# Reading a nanobody interface on a DUF3768 protein

Let's begin with a phenylalanine. It sits in a loop of our target, a DUF3768 domain-containing protein from Alphaproteobacteria, with a short strand and a helix nearby.

Here is the target sequence: MDMTDHTNDSPMPKAQSERIRDLNDRFRRFELSGTHVATPSIINMGPQAVRDIMLAVASFDDFTADNDPYGEHDFGDITYNDQRIFWKIDYYNRDMSAGSEDPANPQLTTRVMTVFLASEY

And here is the starting binder, a nanobody: EVQLLESGGGEVQPGGSLRLSCAASGFTGTFDIMSWYRQAPGKQREWVSTISDKGITNYAESVKGRFTISRDNAKNTLYLQMSSLRAEDTAVYYCAALNLDYDEDEGIRILAKKYWGQGTLVTVKP

Folding the sequences together gives this model.
């Protein structure tokens, strides 16, 4: 017997994927704490290239259903000086011992973004 | 010692225009990224627009086509030209500036030092 309906007495929350996407976008733009890493292949391109690449990743907005089917904005690619470069965001728990229990919860999650050559995939 | 000071806020009619400025002092050189954020009453601060030191721009979808970000690197000044203003654009607008660095030792980490202004209020009359 169900005498009450306690679901959704408040305004509808965002889908978990939309909340993850918002956090990933803020993190990618250096608005949230976390770790942003470039591989040695990227670093070896020189400090101006590294800055240019990280800024291009921060401003990336070319997400489509084909390249981002779950809408989380956790992976993408750019081209820099005719080189294809990937970036990705991974979710860890706060002590970095395992994956995050809830990527939509920043109190439980440390985000790590890695920027690397497509050839390193 | 780095200070960002916004100006140009005020009241405007719907459909009107304003130009915000953000002057930086206490910093020699050029910031890698400068950005505008805004915070409406009772809401979280949200990103509005970003411009790199090379002029690469990006905009929140809600302002794309209506707002134009620009910067003058020689003056360390950031601008936001706002047009076609709507009631939902009412907010305190904040300037932010960010420099990237990296450590080539273990874990090639990109470090970010971020600075914030105190905000300027934009009110779009109902």
């Amino acid at each position: 017997m169900d005498m009450t309906d306690h679901t959704n007495d408040s305004p509808m929350p965002k889908a978990q994927s939309e909340r993850i996407r918002d956090l990933n976008d803020r993190f990618r733009r250096f608005e949230l704490s976390g770790t942003h890493v470039a591989t040695p292949s990227i670093i070896n391109m020189g400090p101006q290239a590294v800055r240019d690449i990280m800024l291009a990743v921060a401003s990336f907005d070319d997400f489509t259903a084909d390249n981002d089917p779950y809408g989380e904005h956790d992976f993408g690619d750019i081209t820099y000086n005719d080189q294809r470069i990937f970036w990705k965001i991974d979710y860890y728990n706060r002590d970095m011992s395992a994956g995050s229990e809830d990527p939509a919860n920043p109190q439980l999650t440390t985000r790590v973004m890695t920027v690397f050559l497509a050839s390193e995939y | 010692e780095v200070q960002l000071l916004e100006s140009g806020g005020g009241e405007v009619q719907p459909g009107g225009s304003l130009r915000l400025s953000c002057a930086a002092s206490g910093f020699t050189g050029t910031f890698d990224i400068m950005s505008w954020y805004r915070q409406a009453p009772g809401k979280q601060r949200e990103w509005v627009s970003t411009i790199s030191d090379k002029g690469i721009t990006n905009y929140a979808e809600s302002v794309k086509g209506r707002f134009t970000i620009s910067r003058d690197n020689a003056k360390n000044t950031l601008y936001l030209q706002m047009s076609s203003l709507r009631a939902e654009d009412t907010a305190v607008y904040y300037c932010a500036a960010l420099n990237l660095d990296y450590d080539e030792d273990e874990g090639i980490r990109i470090l970010a030092k971020k600075y914030w202004g105190q905000g300027t209020l934009v009110t779009v009359k109902p």

Numbering runs sequentially along each chain and follows no antibody scheme. Every structure and every change in binding here comes from computation, not measurement.

That phenylalanine is target Phe30. In the starting model, Leu98, Leu100, Ile110 and Ala112 of the binder's CDR3 loop gather around it. The backbones of binder Ile108 and Ile110 hydrogen-bond to the target strand at Ala38 and His36, while CDR1 and CDR2 face the target helix carrying Leu55. We compare each design with the baseline, meaning the best one so far.

## 1. D32I

We start with D32I in CDR1, and the design ranks worse. The original aspartate only grazes target Arg51 and Leu55, and with isoleucine the binder cannot be placed reliably. A negative charge near that arginine may be useful, though such light contact offers thin evidence. We keep Asp32.

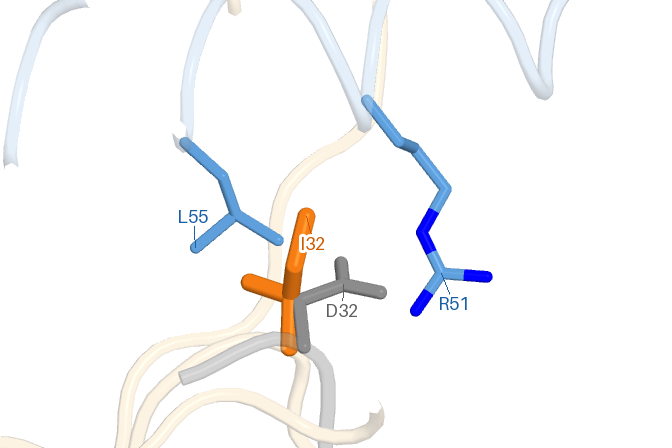
D32I beside target Arg51 and Leu55, with the old side chain gray, the new one orange and target residues blue. The close-ups each come from a single predicted structure, whose polar contacts are dashed; the description keeps to bonds found in a majority of the models.

## 2. L98I

The CDR3 swap L98I leaves predicted binding about the same. Leucine rests against target Phe30, whereas isoleucine only brushes it and Arg29. Binder Ile108 also loses its contact with target Ile43. Close packing at position 98 appears dispensable, but with nothing gained, the baseline stands.

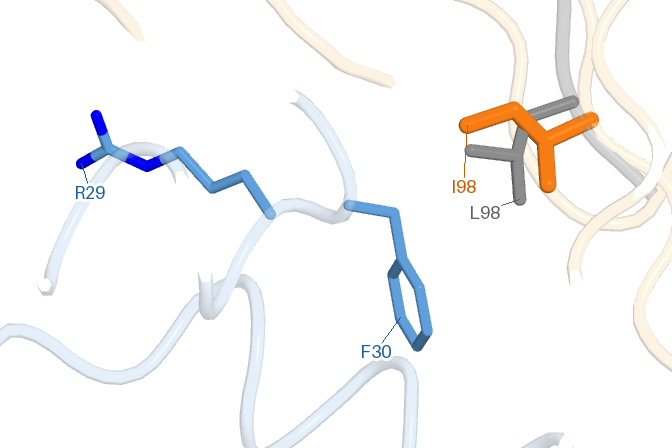
L98I with target Arg29 and Phe30.

## 3. L100V and I110P

Now two CDR3 swaps come together, L100V and I110P, and the calculation disfavors the pair. In the baseline, both residues touch target Phe30 and Met54, and Ile110 makes its backbone hydrogen bond to target His36. The variant has no dependable pose. Valine has less reach and proline lacks a backbone amide hydrogen, so either could be responsible. Neither is carried forward.

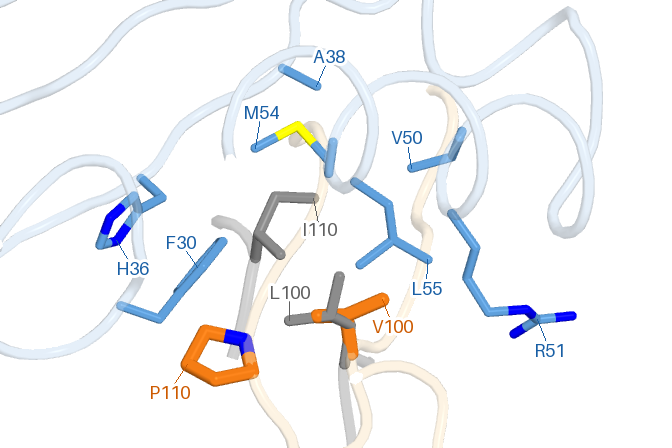
L100V and I110P laid onto the earlier pose, with target residues including Phe30, His36 and Met54.

## 4. L98V and R109S

With L98V and R109S, both in CDR3, the ranking hardly moves. Valine keeps only a light touch on target Phe30. Serine gives up arginine's packing against target Thr35 and just skims His36 and Val37. Meanwhile, binder Ile33 gains contact with Phe30 as binder Ile110 loses it, so the changes may offset one another. We stay with the starting design.

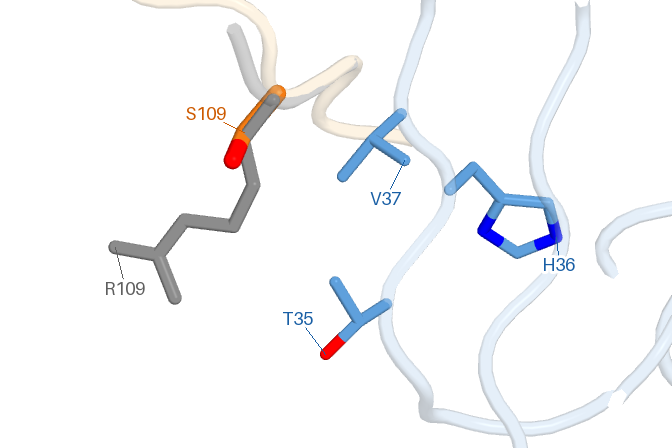
R109S along target Thr35, His36 and Val37.

## 5. R109K

R109K is expected to bind about as well as the baseline. Lysine lies against target Thr35 just as arginine does. Both offer a long, flexible chain ending in a positive charge, which plausibly makes them interchangeable beside this strand. Arg109 stays.

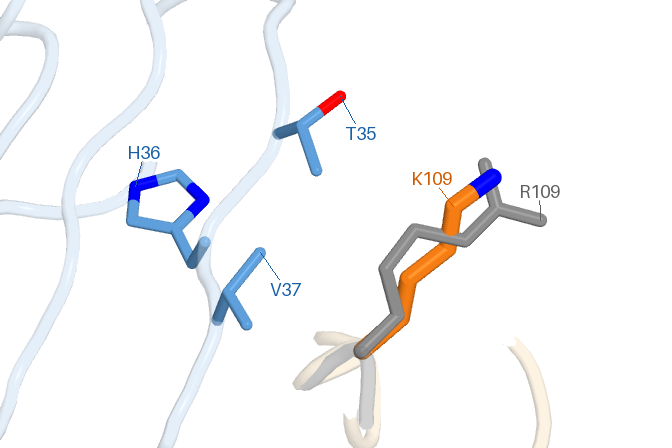
R109K beside target Thr35, His36 and Val37.

## 6. S52R and K114P

Next we pair S52R in CDR2 with K114P in CDR3, and the calculation shows no real preference. Serine scarcely reaches target Leu55, while the longer arginine settles against both Leu55 and Ala56. Lysine lightly touches target Arg29, Phe30 and Glu31, and proline grazes only Phe30. The added contact with the helix brings no net benefit, and neither swap is kept.

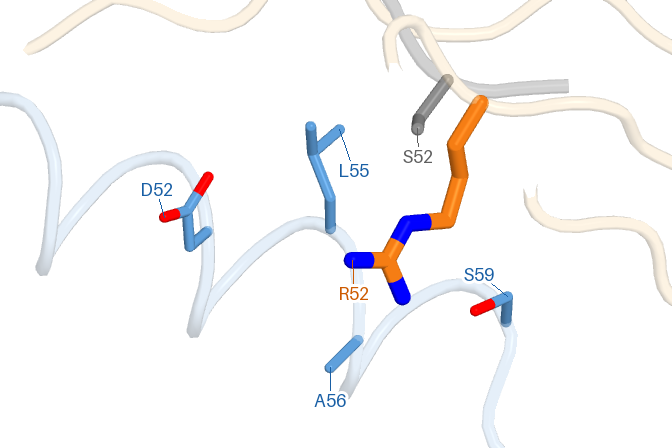
S52R facing target Asp52, Leu55, Ala56 and Ser59.

## 7. I110L

I110L, in CDR3, is predicted to bind more weakly. Isoleucine fits among target Phe30, His36, Ala38 and Met54, where loop, strand and helix meet. Leucine yields no trustworthy arrangement of the complex. The two are equal in size and similarly hydrophobic, so the likely issue is shape: isoleucine branches next to the backbone, which also suits an extended strand. We retain Ile110.

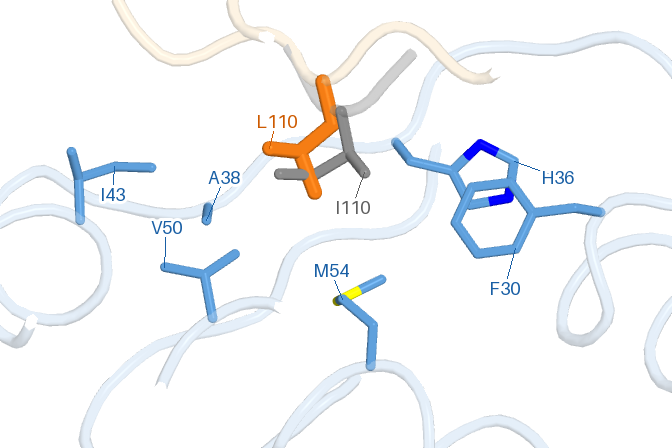
I110L among target Phe30, His36, Ala38, Ile43, Val50 and Met54.

## 8. K114R

Near the end of CDR3, K114R ranks level with the baseline. Where lysine only skirts target Arg29, Phe30 and Glu31, arginine donates a hydrogen bond to the Arg29 backbone. Binder Ile108 also picks up target Val37. Perhaps the new bond merely replaces one with water, but the contacts do not settle this. The baseline is unchanged.

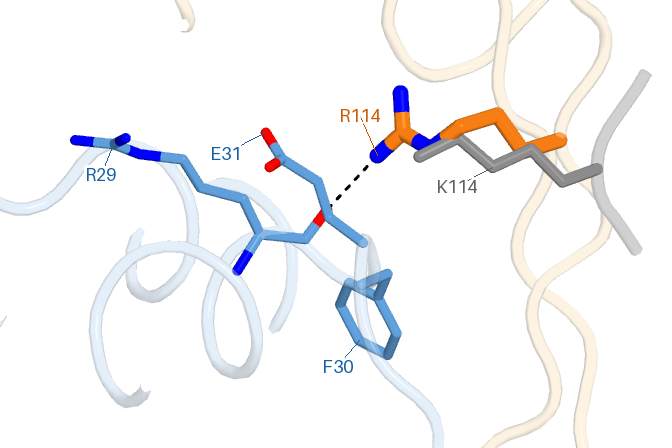
K114R near target Arg29, Phe30 and Glu31.

## 9. Y102I

With Y102I in CDR3, the modelled interface improves. Tyrosine lies against target Ile43, Pro47 and Val50, and isoleucine keeps the latter two. Elsewhere, binder Asn58 gains contact with target Asp61, and binder Ile108 with target Val37. A compact hydrophobic side chain on this nonpolar patch may let the rest of the binder settle more comfortably. This design becomes the baseline.

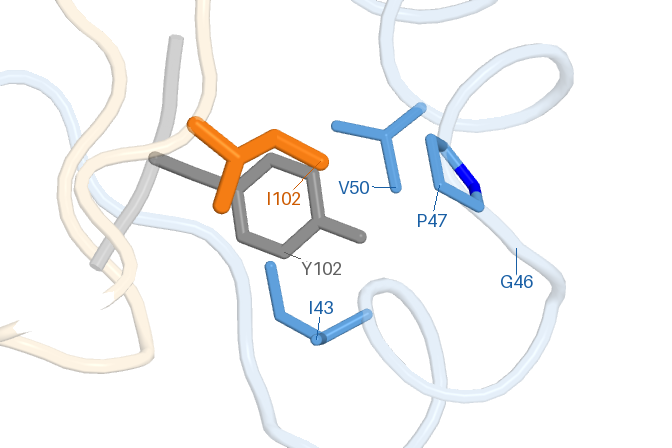
Y102I with target Ile43, Gly46, Pro47 and Val50.

## 10. D32W and K114E

Combine D32W in CDR1 with K114E in CDR3, and we get what is expected to be a much weaker binder. In the current baseline, Asp32 leans on target Leu55, and Lys114 sits lightly by target Arg29, Phe30 and Glu31. The variant's position is too uncertain to read contacts from. Tryptophan might crowd the helix, or glutamate might repel Glu31, and we cannot separate the two. Both are dropped.

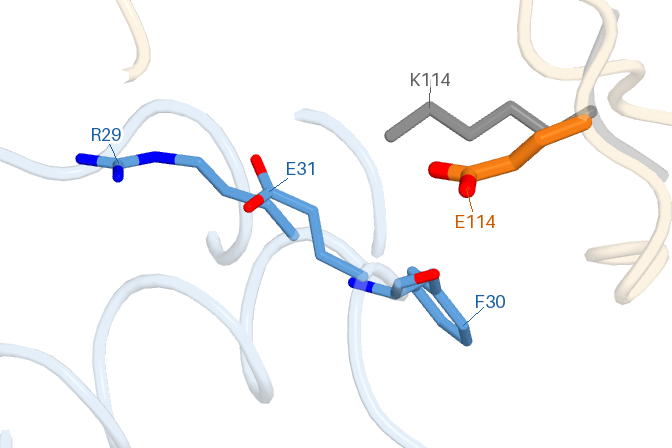
K114E laid onto the earlier pose, beside target Arg29, Phe30 and Glu31.

## 11. I110S

The CDR3 swap I110S ranks far worse. Isoleucine contacts target Phe30, His36 and Met54, and with serine no convincing pose emerges. A small polar side chain would probably leave that largely hydrophobic space unfilled. Taken with the leucine result, this suggests that the position needs both nonpolar bulk and a particular shape. Ile110 remains.

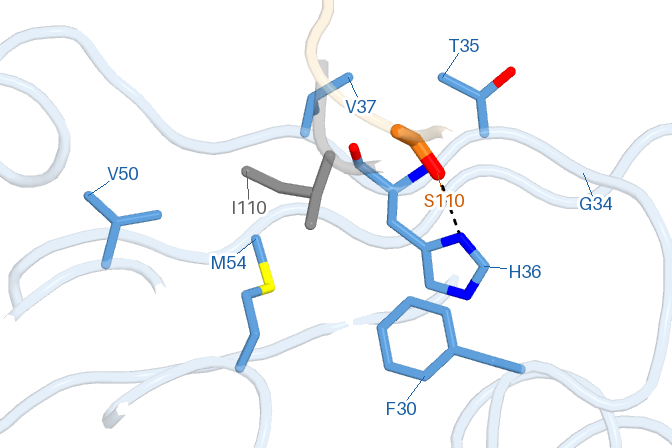
I110S with surrounding target residues, including Phe30, His36 and Met54.

## 12. I102E and I108V

Together, the CDR3 swaps I102E and I108V make little difference to predicted binding. Position 102 trades target Pro47 and Val50 for Ile43. Position 108 trades target Val37 for Pro40 and keeps its backbone bond to Ala38. Binder Lys114 gains a hydrogen bond to the backbone of target Phe30, while binder Leu100 loses target Met54. The loop seems able to rearrange, even around a new charge. We carry neither swap forward.

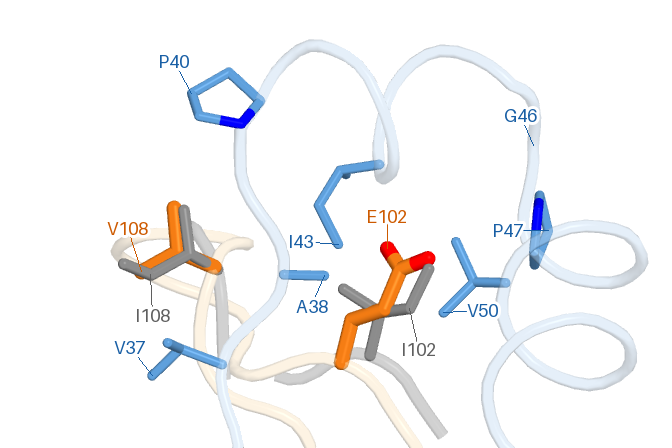
I102E and I108V with target residues including Val37, Ala38, Pro40, Ile43, Pro47 and Val50.

## 13. K54S and I108Y

K54S in CDR2 arrives with I108Y in CDR3, and this design is favored by the calculation. Serine gives up lysine's salt bridge to target Asp52 and finds no lasting partner. Tyrosine keeps the backbone bond to target Ala38 and lies against Pro40 and Ile43 instead of Val37.

Elsewhere, binder Ser52 and Arg109 gain contact with target Leu55 and Thr35 respectively, while binder Asn58 and Leu100 lose target Asp61 and Leu55. An aromatic ring against proline is an appealing explanation, but neither swap is tested alone. Both enter the baseline, joining Y102I.

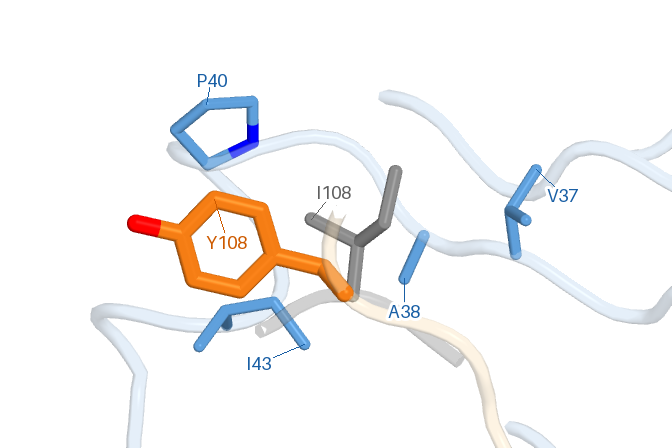
I108Y beside target Val37, Ala38, Pro40 and Ile43.

## 14. L100V

L100V, now on its own, is predicted to bind far more weakly. Leucine spans target Phe30 and Met54, whereas valine loses both and barely reaches Arg51. Valine is still hydrophobic but one carbon smaller, so we can infer that reach matters at this CDR3 position. We keep Leu100.

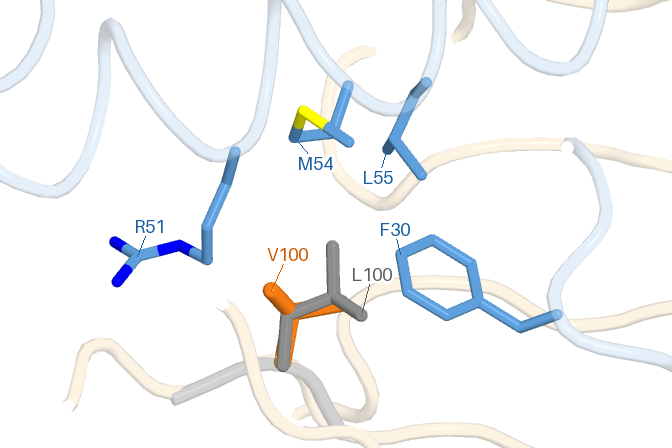
L100V with target Phe30, Arg51, Met54 and Leu55.

## 15. Y108W

For Y108W in CDR3, the result is essentially a tie. Tryptophan reproduces tyrosine's backbone bond to target Ala38 and its contacts with Pro40 and Ile43. Either ring seems to cover this patch, with no evident need for the tyrosine hydroxyl. Tyr108 stays in the baseline.

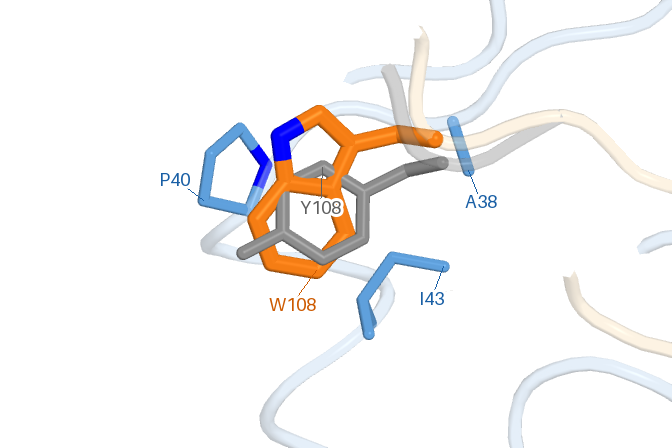
Y108W against target Ala38, Pro40 and Ile43.

## 16. A112W

When CDR3 takes A112W, the modelled interface deteriorates. Tryptophan touches target Phe30, as alanine does, but binder Ile110 loses its own contact with that ring. Design 4 tolerates the same loss, so it is unlikely to be the whole story, and the large side chain may crowd the area more generally. Ala112 is retained.

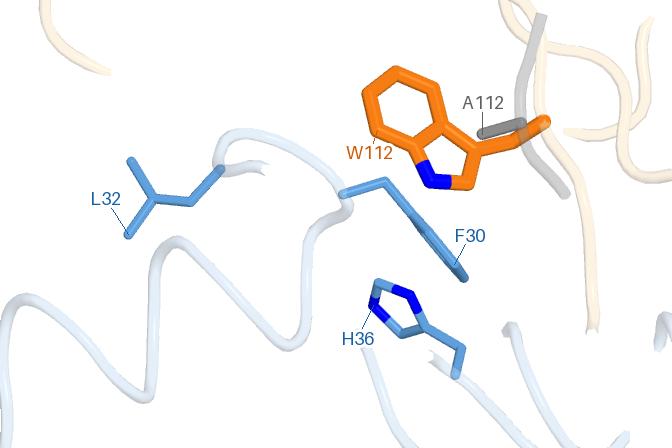
A112W near target Phe30, Leu32 and His36.

## 17. N58Y

Over in CDR2, N58Y is predicted to bind much more tightly. Asparagine hardly meets target Ser59, while tyrosine lies against both Ser59 and Leu55, plausibly covering exposed hydrophobic surface on the helix.

The neighbors adjust as well. Binder Thr50 replaces Ser52 against target Leu55, and binder Asp53 forms a salt bridge with target Arg51. Binder Glu61 comes close to target Asp61, a meeting of like charges that the gains apparently outweigh. N58Y joins the baseline.

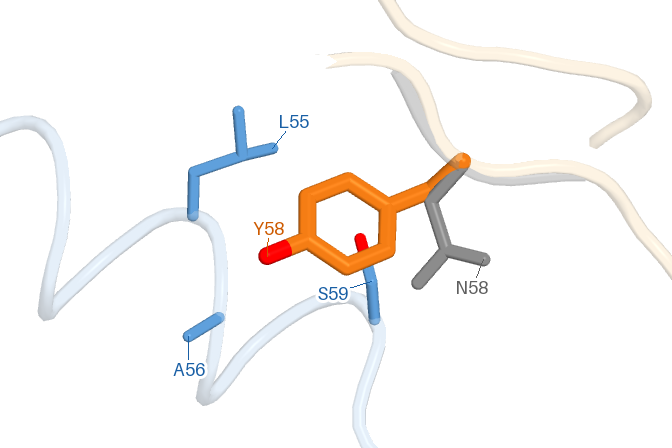
N58Y with target Leu55, Ala56 and Ser59, the old binder laid onto the new pose.

## 18. Y58D and R109L

Y58D in CDR2, paired with R109L in CDR3, is strongly disfavored by the calculation. Aspartate abandons target Leu55 and Ser59 for a salt bridge with Arg29, and leucine only skims the target strand where arginine rests on Thr35.

The whole pose shifts. Binder Trp47 and Ile102 gain target Glu31 and Pro47, and the like charges separate, but binder Thr50 and Asp53 lose their hold on the helix. Given the previous design, the missing ring is the likelier cause, although R109L may contribute. Neither swap is kept.

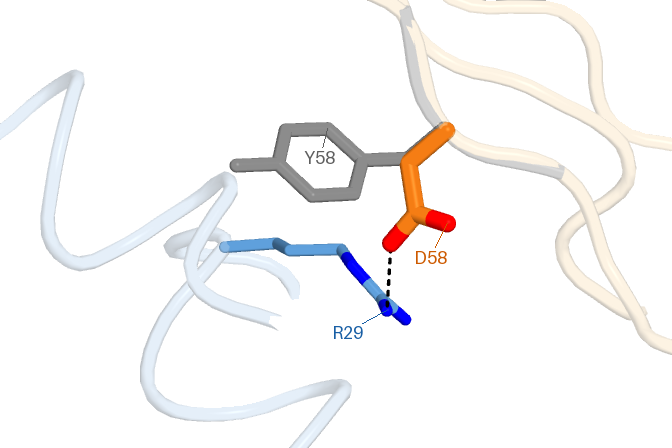
Y58D with target Arg29, the old binder laid onto the new pose.

## What this target wants from a binder

The best of the series is design 17, which carries K54S, N58Y, Y102I and I108Y. It ranks far better than the start, and its interface is modelled with confidence.

Here is its sequence: EVQLLESGGGEVQPGGSLRLSCAASGFTGTFDIMSWYRQAPGKQREWVSTISDSGITYYAESVKGRFTISRDNAKNTLYLQMSSLRAEDTAVYYCAALNLDIDEDEGYRILAKKYWGQGTLVTVKP

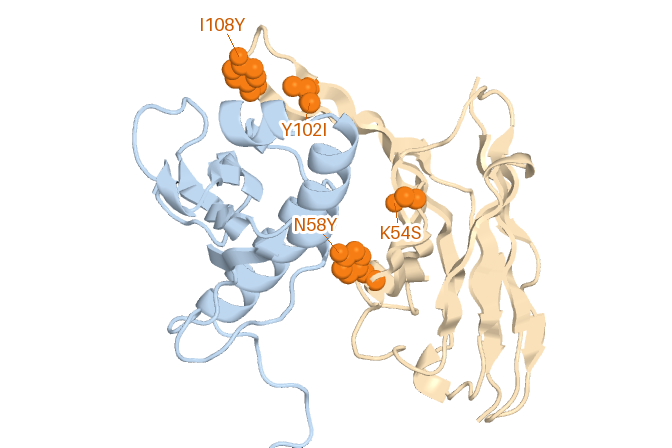
The final complex, with the target pale blue, the binder pale orange and side chains that differ from the start as orange spheres.

So let's return to target Phe30. Around it and Met54, the predictions favor closely fitted hydrophobic side chains on the binder: leucine at 100 for reach, isoleucine at 110 for shape and a small alanine at 112. Along the target strand, they favor backbone hydrogen bonds from binder positions 108 and 110. Tyrosine or tryptophan at 108 covers target Pro40 and Ile43, and nearby, isoleucine is preferred to tyrosine at 102.

On the helix, the predictions favor binder Tyr58 against target Leu55 and Ser59, with binder Asp32 and Asp53 pairing with target Arg51. The framework's Tyr37, Trp47 and Lys64 meet target Glu31, Arg29 and Asp61 respectively, though no swap tests them. Binder positions 98, 109 and 114 accept several substitutions without a predicted gain.

The calculations argue against shortening Leu100, reshaping Ile110, putting tryptophan at 112 or replacing Asp32 with a hydrophobic residue. They favor a binder that preserves the fit around Phe30, stays paired with the strand and lays an aromatic ring on the helix.